# Fitting a nanobody to a helical site on a phage gp6-like connector protein

How do you cover exposed aromatic and aliphatic side chains when charged and polar groups sit right beside them? That was the problem posed by a helical site on the phage gp6-like head-tail connector protein from Acetobacterium. Burying nonpolar surface generally pays, but any polar group that loses its water needs a new partner.

Target sequence: MNDLETTLDKYMDDTYKEMEAITDNESLKMLRDMALGAILYCFKAGIIAESDKCTLIDKINLEYGIKWQYLLKEKALGSSH

Starting nanobody (VHH): QLQLVETGGGLVKPGGSLRLSCVVSGFTSSDANMAWVRQAPGKELEWVSSIITSLGVTYYEDSVKGRFTISTDNAKNTLYLQMSSLKPEDTAVYYCARQDEDDDAQLYWGQGTQVTVSS

Folding the sequences together gives this model.
């Protein structure tokens, strides 16, 4: 059993859920950066392979980008009128 | 200090193409979300496309997917919107917008460039 790998998976799922609720860019960036740190730690500790590291990084950056784009859209459409 | 200047608008026939440019000054190398937003006559602002510069990831409103391409040229500090297969419904003033990753309160806008798609 890979308890640390299972813990990383749960951490990532929780991070995606928290991103959905976030309303400010600073907190959003903090969540992404913390997730990136956790992924890097697990790779350097030998808990995940390089391919798993790359997959997780791609997914967190995608989810980050989706949410950042949403926050920009809300701010742009709500503030300039 | 901080400026966003749009160019490249004009009159074009349906099915035609235009490339909009947004020259950015006063910003360098910071992580940002940049966007094109448009306003058609008598309509609300409509978000068109975004790019997150640090990730190179792009997003498009459904009605422009496959027709518009957002991109950047870092050497020229320029954001582009390549528009093709233009339709009368694309007629609008197109604005460039920028939000720094670390500054939730600050959204910067250009003055806009007119795009008119008409026979």

All structures and binding changes here were computed by a structure prediction model, and none was measured. Residues are numbered sequentially along each chain, without an antibody numbering scheme. Each round began from the best design up to that point, called the baseline.

## Round 1: Q99F and E101D

Both substitutions fell in the binder's CDR3. Gln99 hydrogen-bonded to target Asn25 and Trp68 and lay against Leu72. Binder Glu101 formed a salt bridge with target Arg32, hydrogen-bonded to Tyr64 and rested against Lys29, Tyr64 and Trp68.

The variant scored below the baseline and could not be placed reliably on the target. Phenylalanine lacks glutamine's polar groups, and aspartate has less reach than glutamate, so either change could have been responsible.

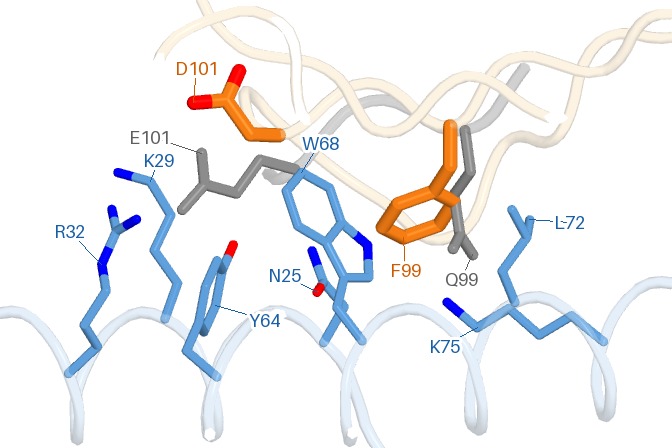
Q99F and E101D, with old side chains in gray, new ones in orange and target residues, including Asn25, Arg32, Tyr64 and Trp68, in blue. Throughout, dashed lines are the polar contacts of just the one model drawn; some don't hold up in repeat predictions, and the text doesn't count them.

## Round 2: L107E

Binder Leu107, also in CDR3, sat against target Leu72, Lys75 and Ala76. With glutamate there, the design was expected to be a weaker binder, and its modelled position was uncertain. Despite the nearby lysine, a carboxylate was probably a poor match for the leucine and alanine.

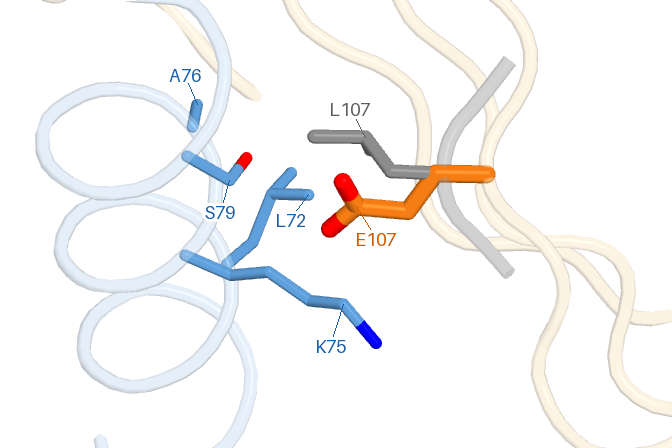
L107E overlaid on the baseline pose, beside target Leu72, Lys75 and Ala76.

## Round 3: N33D and Y59L

Asn33 in the binder's CDR1 touched target Trp68 and Leu72. Tyr59 in CDR2 hydrogen-bonded to the backbone of target Gly65 and Ile66 and lay across those residues and Gln69.

The pair ranked below the baseline, with no dependable geometry to inspect. A new charge beside nonpolar residues and the loss of the tyrosine hydroxyl were both plausible costs.

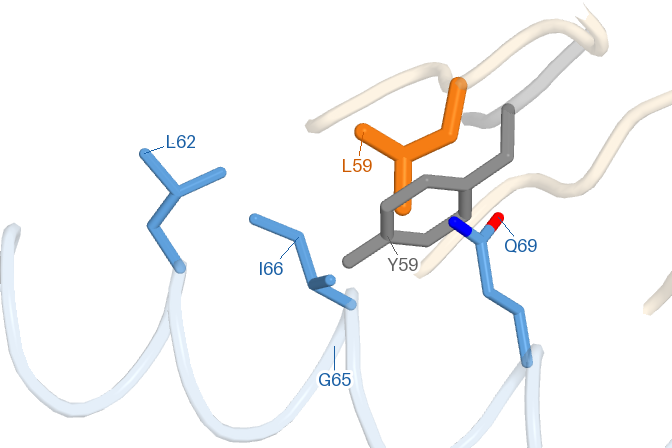
Y59L with target Gly65, Ile66 and Gln69.

## Round 4: D104Y

Binder Asp104 in CDR3 contacted target Asp24 and Asn25. It hydrogen-bonded to the Asn25 backbone, while its own backbone bonded to target Lys75.

Tyrosine scored far below the baseline. The model settled on no clear arrangement, but a bulky ring may have been hard to fit where a short polar side chain had met the target's main chain.

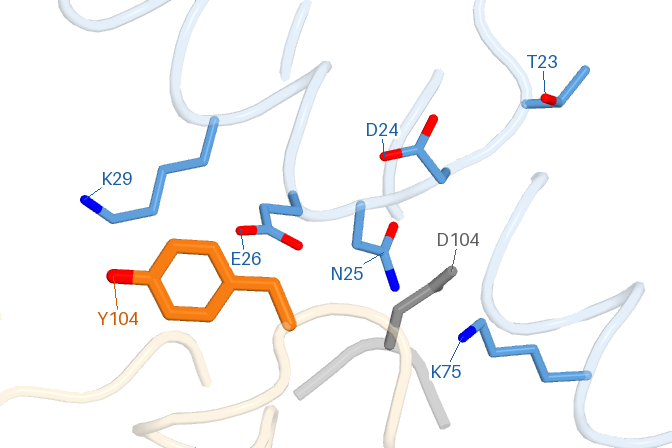
D104Y near target Asp24, Asn25 and Lys75.

## Round 5: L55R

Leu55 in the binder's CDR2 leaned on target Asn61 and Tyr64. Arginine was predicted to weaken binding and left the docking uncertain. A long, charged side chain may have covered this spot less well than a compact nonpolar one.

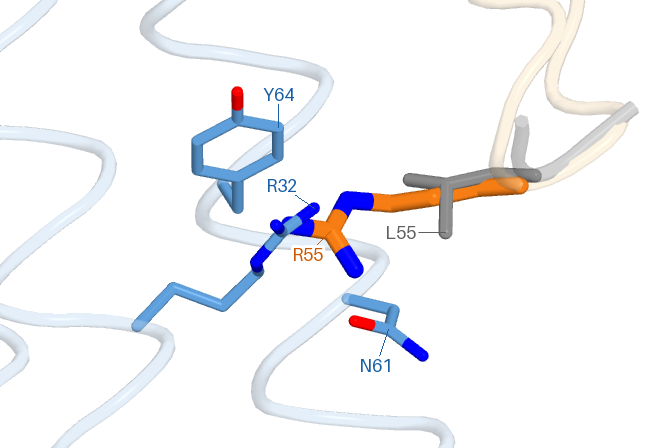
L55R superimposed on the baseline pose, with target Arg32, Asn61 and Tyr64.

## Round 6: I52L

Binder Ile52 in CDR2 fitted against target Gly65 and Trp68. Its isomer leucine scored below the baseline and gave no trustworthy complex. Since the two have similar size and hydrophobicity, shape was the likely issue: isoleucine branches closer to the backbone, which may have suited the space over the glycine.

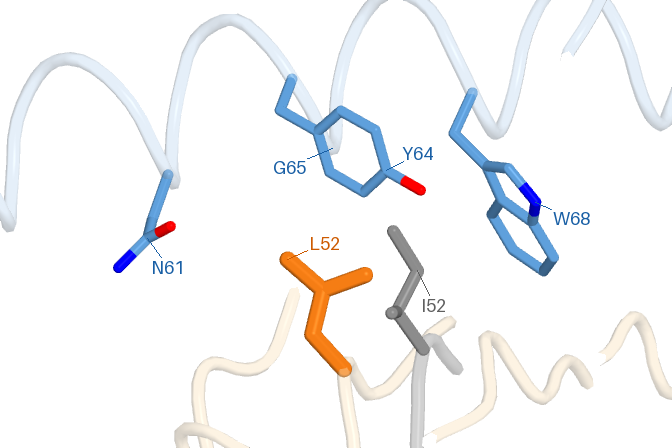
I52L beside target Tyr64, Gly65 and Trp68.

## Round 7: A105E

Binder Ala105 in CDR3 only grazed target Lys75. Glutamate scored about level with the baseline and was not kept.

It too only brushed Lys75, forming no salt bridge. Binder Asp104 gained a hydrogen bond to the target Glu26 backbone but lost its Asp24 contact and Lys75 bond, and binder Trp47 lost contact with target Gln69. Placing opposite charges near each other was apparently not enough.

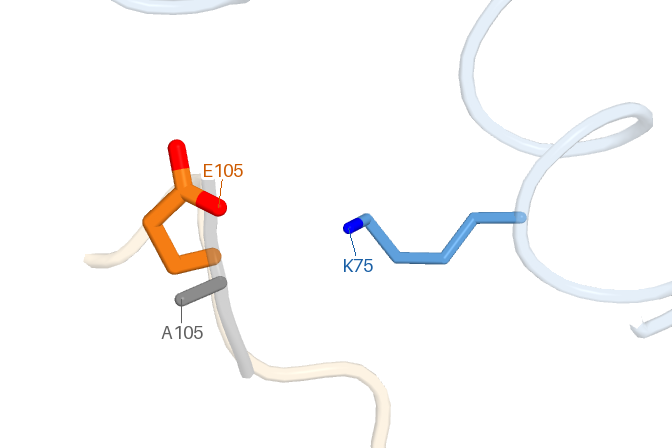
A105E next to target Lys75.

## Round 8: I52L and Q106V

Leucine again replaced binder Ile52 over target Gly65 and Trp68, now with valine at CDR3 Gln106, which had no consistent target contact. The result fell below the baseline, without a reliable pose. I52L had done so alone, so this showed only that valine did not rescue it.

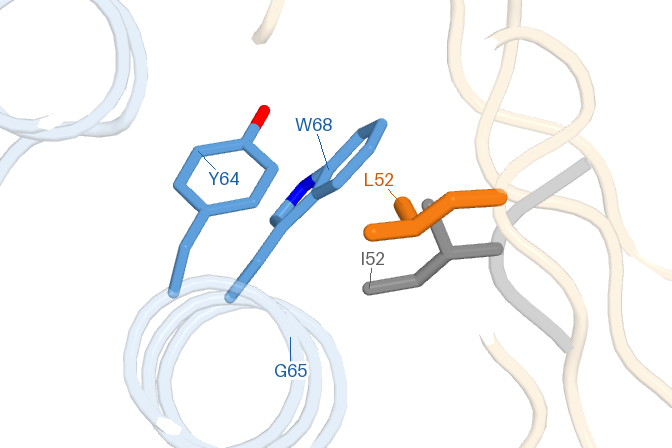
I52L in the Q106V variant, with target Tyr64, Gly65 and Trp68.

## Round 9: I52E and Q106Y

The same binder positions, one facing target Gly65 and Trp68 and one without a steady partner, became glutamate and tyrosine. This variant was expected to bind more weakly, and its contacts could not be assigned. Burying a charge at position 52 was a likely penalty, though Q106Y was not tested separately.

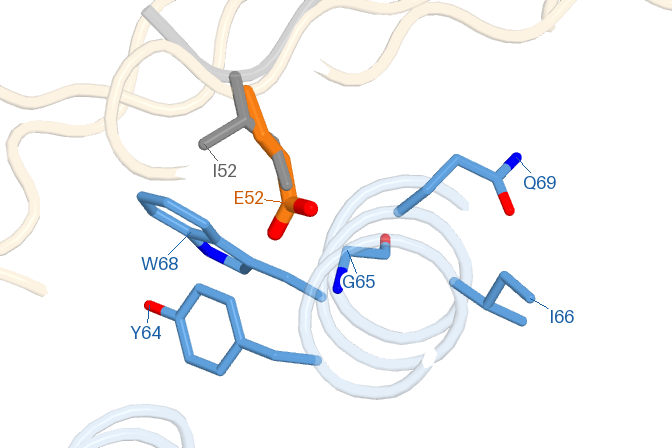
I52E laid over the baseline pose, near target Gly65, Trp68 and Gln69.

## Round 10: I52L and Q106T

Here threonine replaced binder Gln106, while leucine took Ile52's place by target Gly65 and Trp68. The design scored below the baseline, which was still the starting sequence. Its placement was unresolved, but the outcome fitted a preference for isoleucine at 52.

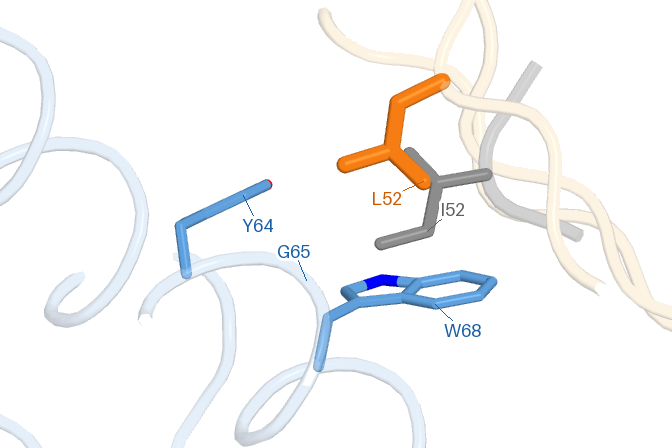
I52L in the Q106T variant, with target Tyr64, Gly65 and Trp68.

## Round 11: D31M

Asp31 in the binder's CDR1 made only glancing contact with target Trp68. The methionine variant scored above the baseline and replaced it.

Met31 lay against Trp68, and binder Val57 gained contact with target Gly65. Binder Tyr59, however, lost its Ile66 contact and its hydrogen bonds to the target backbone. A flexible nonpolar side chain probably covered the indole ring better than a short carboxylate had.

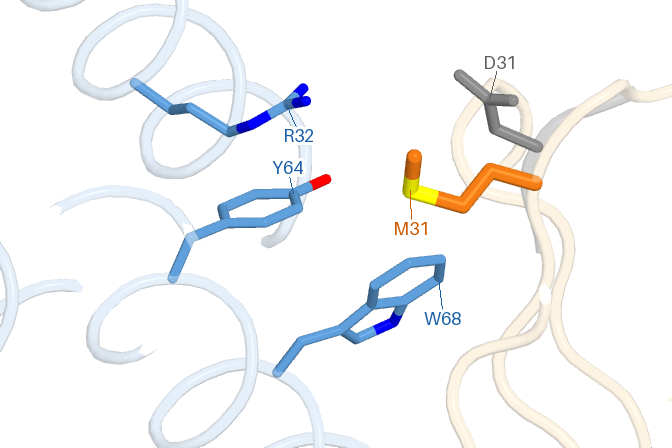
D31M with target Arg32, Tyr64 and Trp68.

## Round 12: M31L and Q99M

Binder Met31 rested on target Trp68, while binder Gln99 hydrogen-bonded to Asn25 and Trp68 and touched Leu72. Changing both was expected to give a much weaker binder, and no credible pose emerged. Methionine could not reproduce the amide's hydrogen bonds, but leucine's shorter reach at 31 may also have mattered.

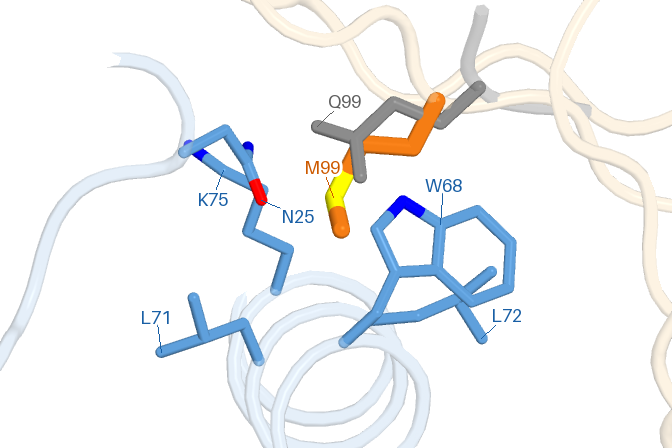
Q99M among target Asn25, Trp68 and Leu72.

## Round 13: V57Q and D100E

Binder Val57 in CDR2 touched target Gly65 and hydrogen-bonded through its backbone to Gln69. Asp100 in CDR3 only skimmed target Trp68. The pair was predicted to strengthen binding, and both substitutions joined Met31 in the baseline.

Gln57 hydrogen-bonded to the target Asn61 backbone, while Glu100 stayed marginal. Binder Tyr59 recovered its contact and hydrogen bond with target Ile66, and binder Leu55 lost target Tyr64. Glutamine's longer polar reach was the more visible explanation, but neither substitution was isolated.

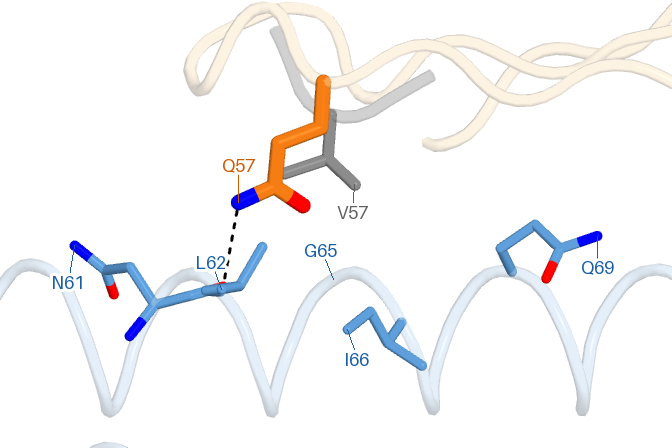
V57Q alongside target Asn61, Gly65 and Gln69.

## Round 14: A35L and Y59N

Ala35 in the binder's CDR1 was just within reach of target Leu72. Binder Tyr59 bonded to the backbone of target Gly65 and Ile66 and lay against Ile66 and Gln69. Together, the substitutions scored far below the baseline.

Leu35 did contact Leu72, but the nanobody shifted and Asn59 merely brushed Gln69. Binder Trp47 lost target Gln69, and binder Gln57 lost its bond to Asn61. Asparagine may have been too short to replace tyrosine, or the larger leucine may have pushed the surfaces out of register.

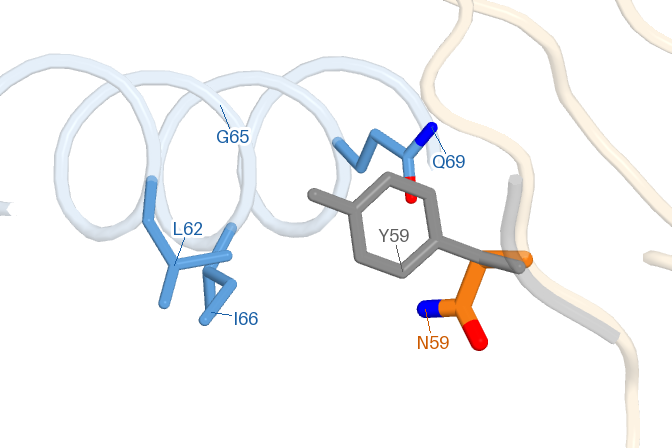
Y59N facing target Gly65, Ile66 and Gln69.

## Round 15: A35G

This substitution removed the methyl group of binder Ala35, which lightly touched target Leu72. The variant was expected to be a weaker binder.

Gly35 had no persistent contact. Binder Asn33 lost a hydrogen bond to the target Trp68 backbone, and binder Trp47 lost Gln69. New interactions of binder Leu45, Ser50 and Glu101 with target His81, Gln69 and Tyr64, respectively, did not compensate. The contacts gave no clear explanation, although glycine may have loosened the local structure.

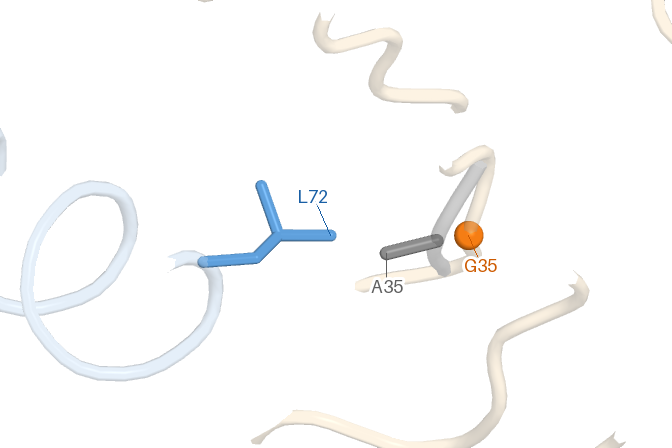
A35G opposite target Leu72.

## Round 16: E101Q

Binder Glu101 paired with target Arg32, hydrogen-bonded to Tyr64 and lay along Lys29 and Trp68. Glutamine dropped the design far below the baseline and left its position undetermined. Because it kept the length but removed the charge, the salt bridge was probably the important loss.

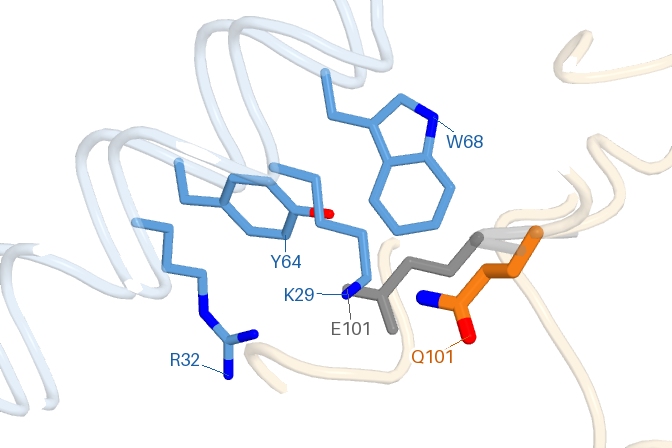
E101Q mapped onto the baseline pose, with target Lys29, Arg32, Tyr64 and Trp68.

## Round 17: Q57V and Q99L

Binder Gln57 hydrogen-bonded to the target Asn61 backbone, and binder Gln99 to target Asn25 and Trp68. With both made aliphatic, predicted binding was much weaker and no firm pose was found. Valine had been tolerated at 57 in earlier baselines, which cast suspicion on Q99L without proving it responsible.

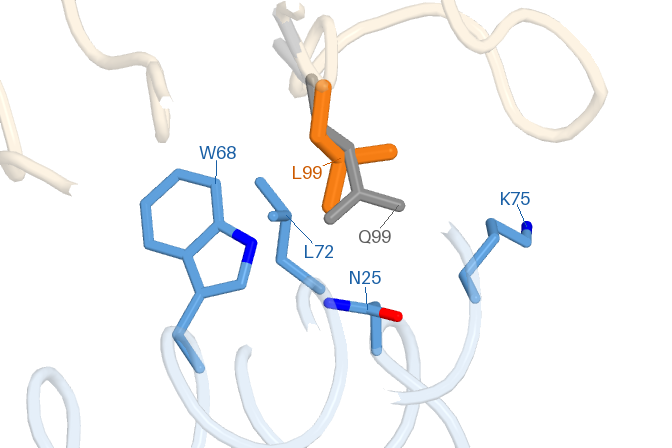
Q99L overlaid on the baseline pose, near target Asn25, Trp68 and Leu72.

## Round 18: N33I

Binder Asn33 touched target Trp68 and Leu72 and hydrogen-bonded to the Trp68 backbone. Isoleucine scored above the baseline and was kept.

Ile33 gave up the hydrogen bond but contacted Gln69 as well as Trp68 and Leu72, while binder Leu107 lost its Leu72 contact. Nonpolar coverage of this helix face was apparently worth more than the polar bond.

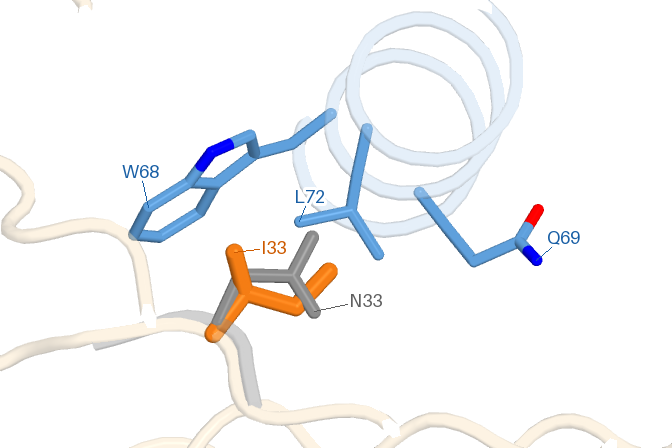
N33I against target Trp68, Gln69 and Leu72.

## The design with D31M, N33I, V57Q and D100E

Round 18 gave the best design of the series, expected to be a much stronger binder than the start and with a confidently modelled interface.

Final sequence: QLQLVETGGGLVKPGGSLRLSCVVSGFTSSMAIMAWVRQAPGKELEWVSSIITSLGQTYYEDSVKGRFTISTDNAKNTLYLQMSSLKPEDTAVYYCARQEEDDDAQLYWGQGTQVTVSS

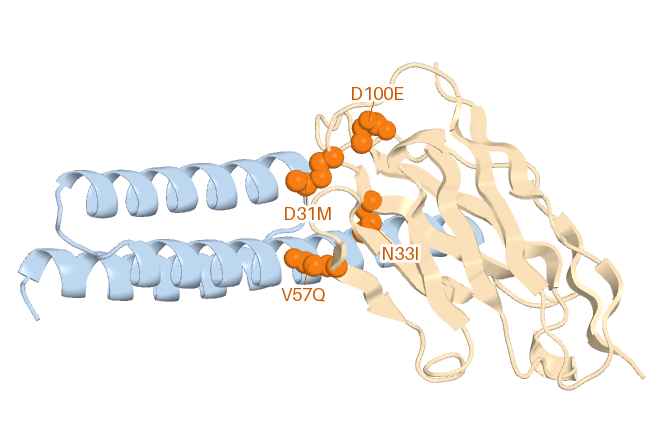
The final complex, with the target in pale blue, the binder in pale orange and side chains that differ from the start as orange spheres.

## What this target wanted from a binder

The predictions favored nonpolar side chains around target Trp68, namely binder Met31, Ile33 and Ile52, where even leucine was an inferior fit at 52. Binder Leu55 was preferred to arginine and Leu107 to glutamate. Framework Trp47 and Trp109 added contact but were never varied.

Around that patch, the favored polar groups had specific partners. The clearest case was an acidic Glu101 reaching target Arg32. Binder Gln99 bonded to target Asn25 and Trp68, and binder Gln57 and Tyr59 to the helix backbone, although the evidence for these three came only from paired substitutions.

The rankings argued against neutralizing binder position 101, trimming Ala35 to glycine or putting tyrosine at 104, even though Asp104 was not among the final contacts. Adding a charge at the fringe, as at 105, brought no predicted gain.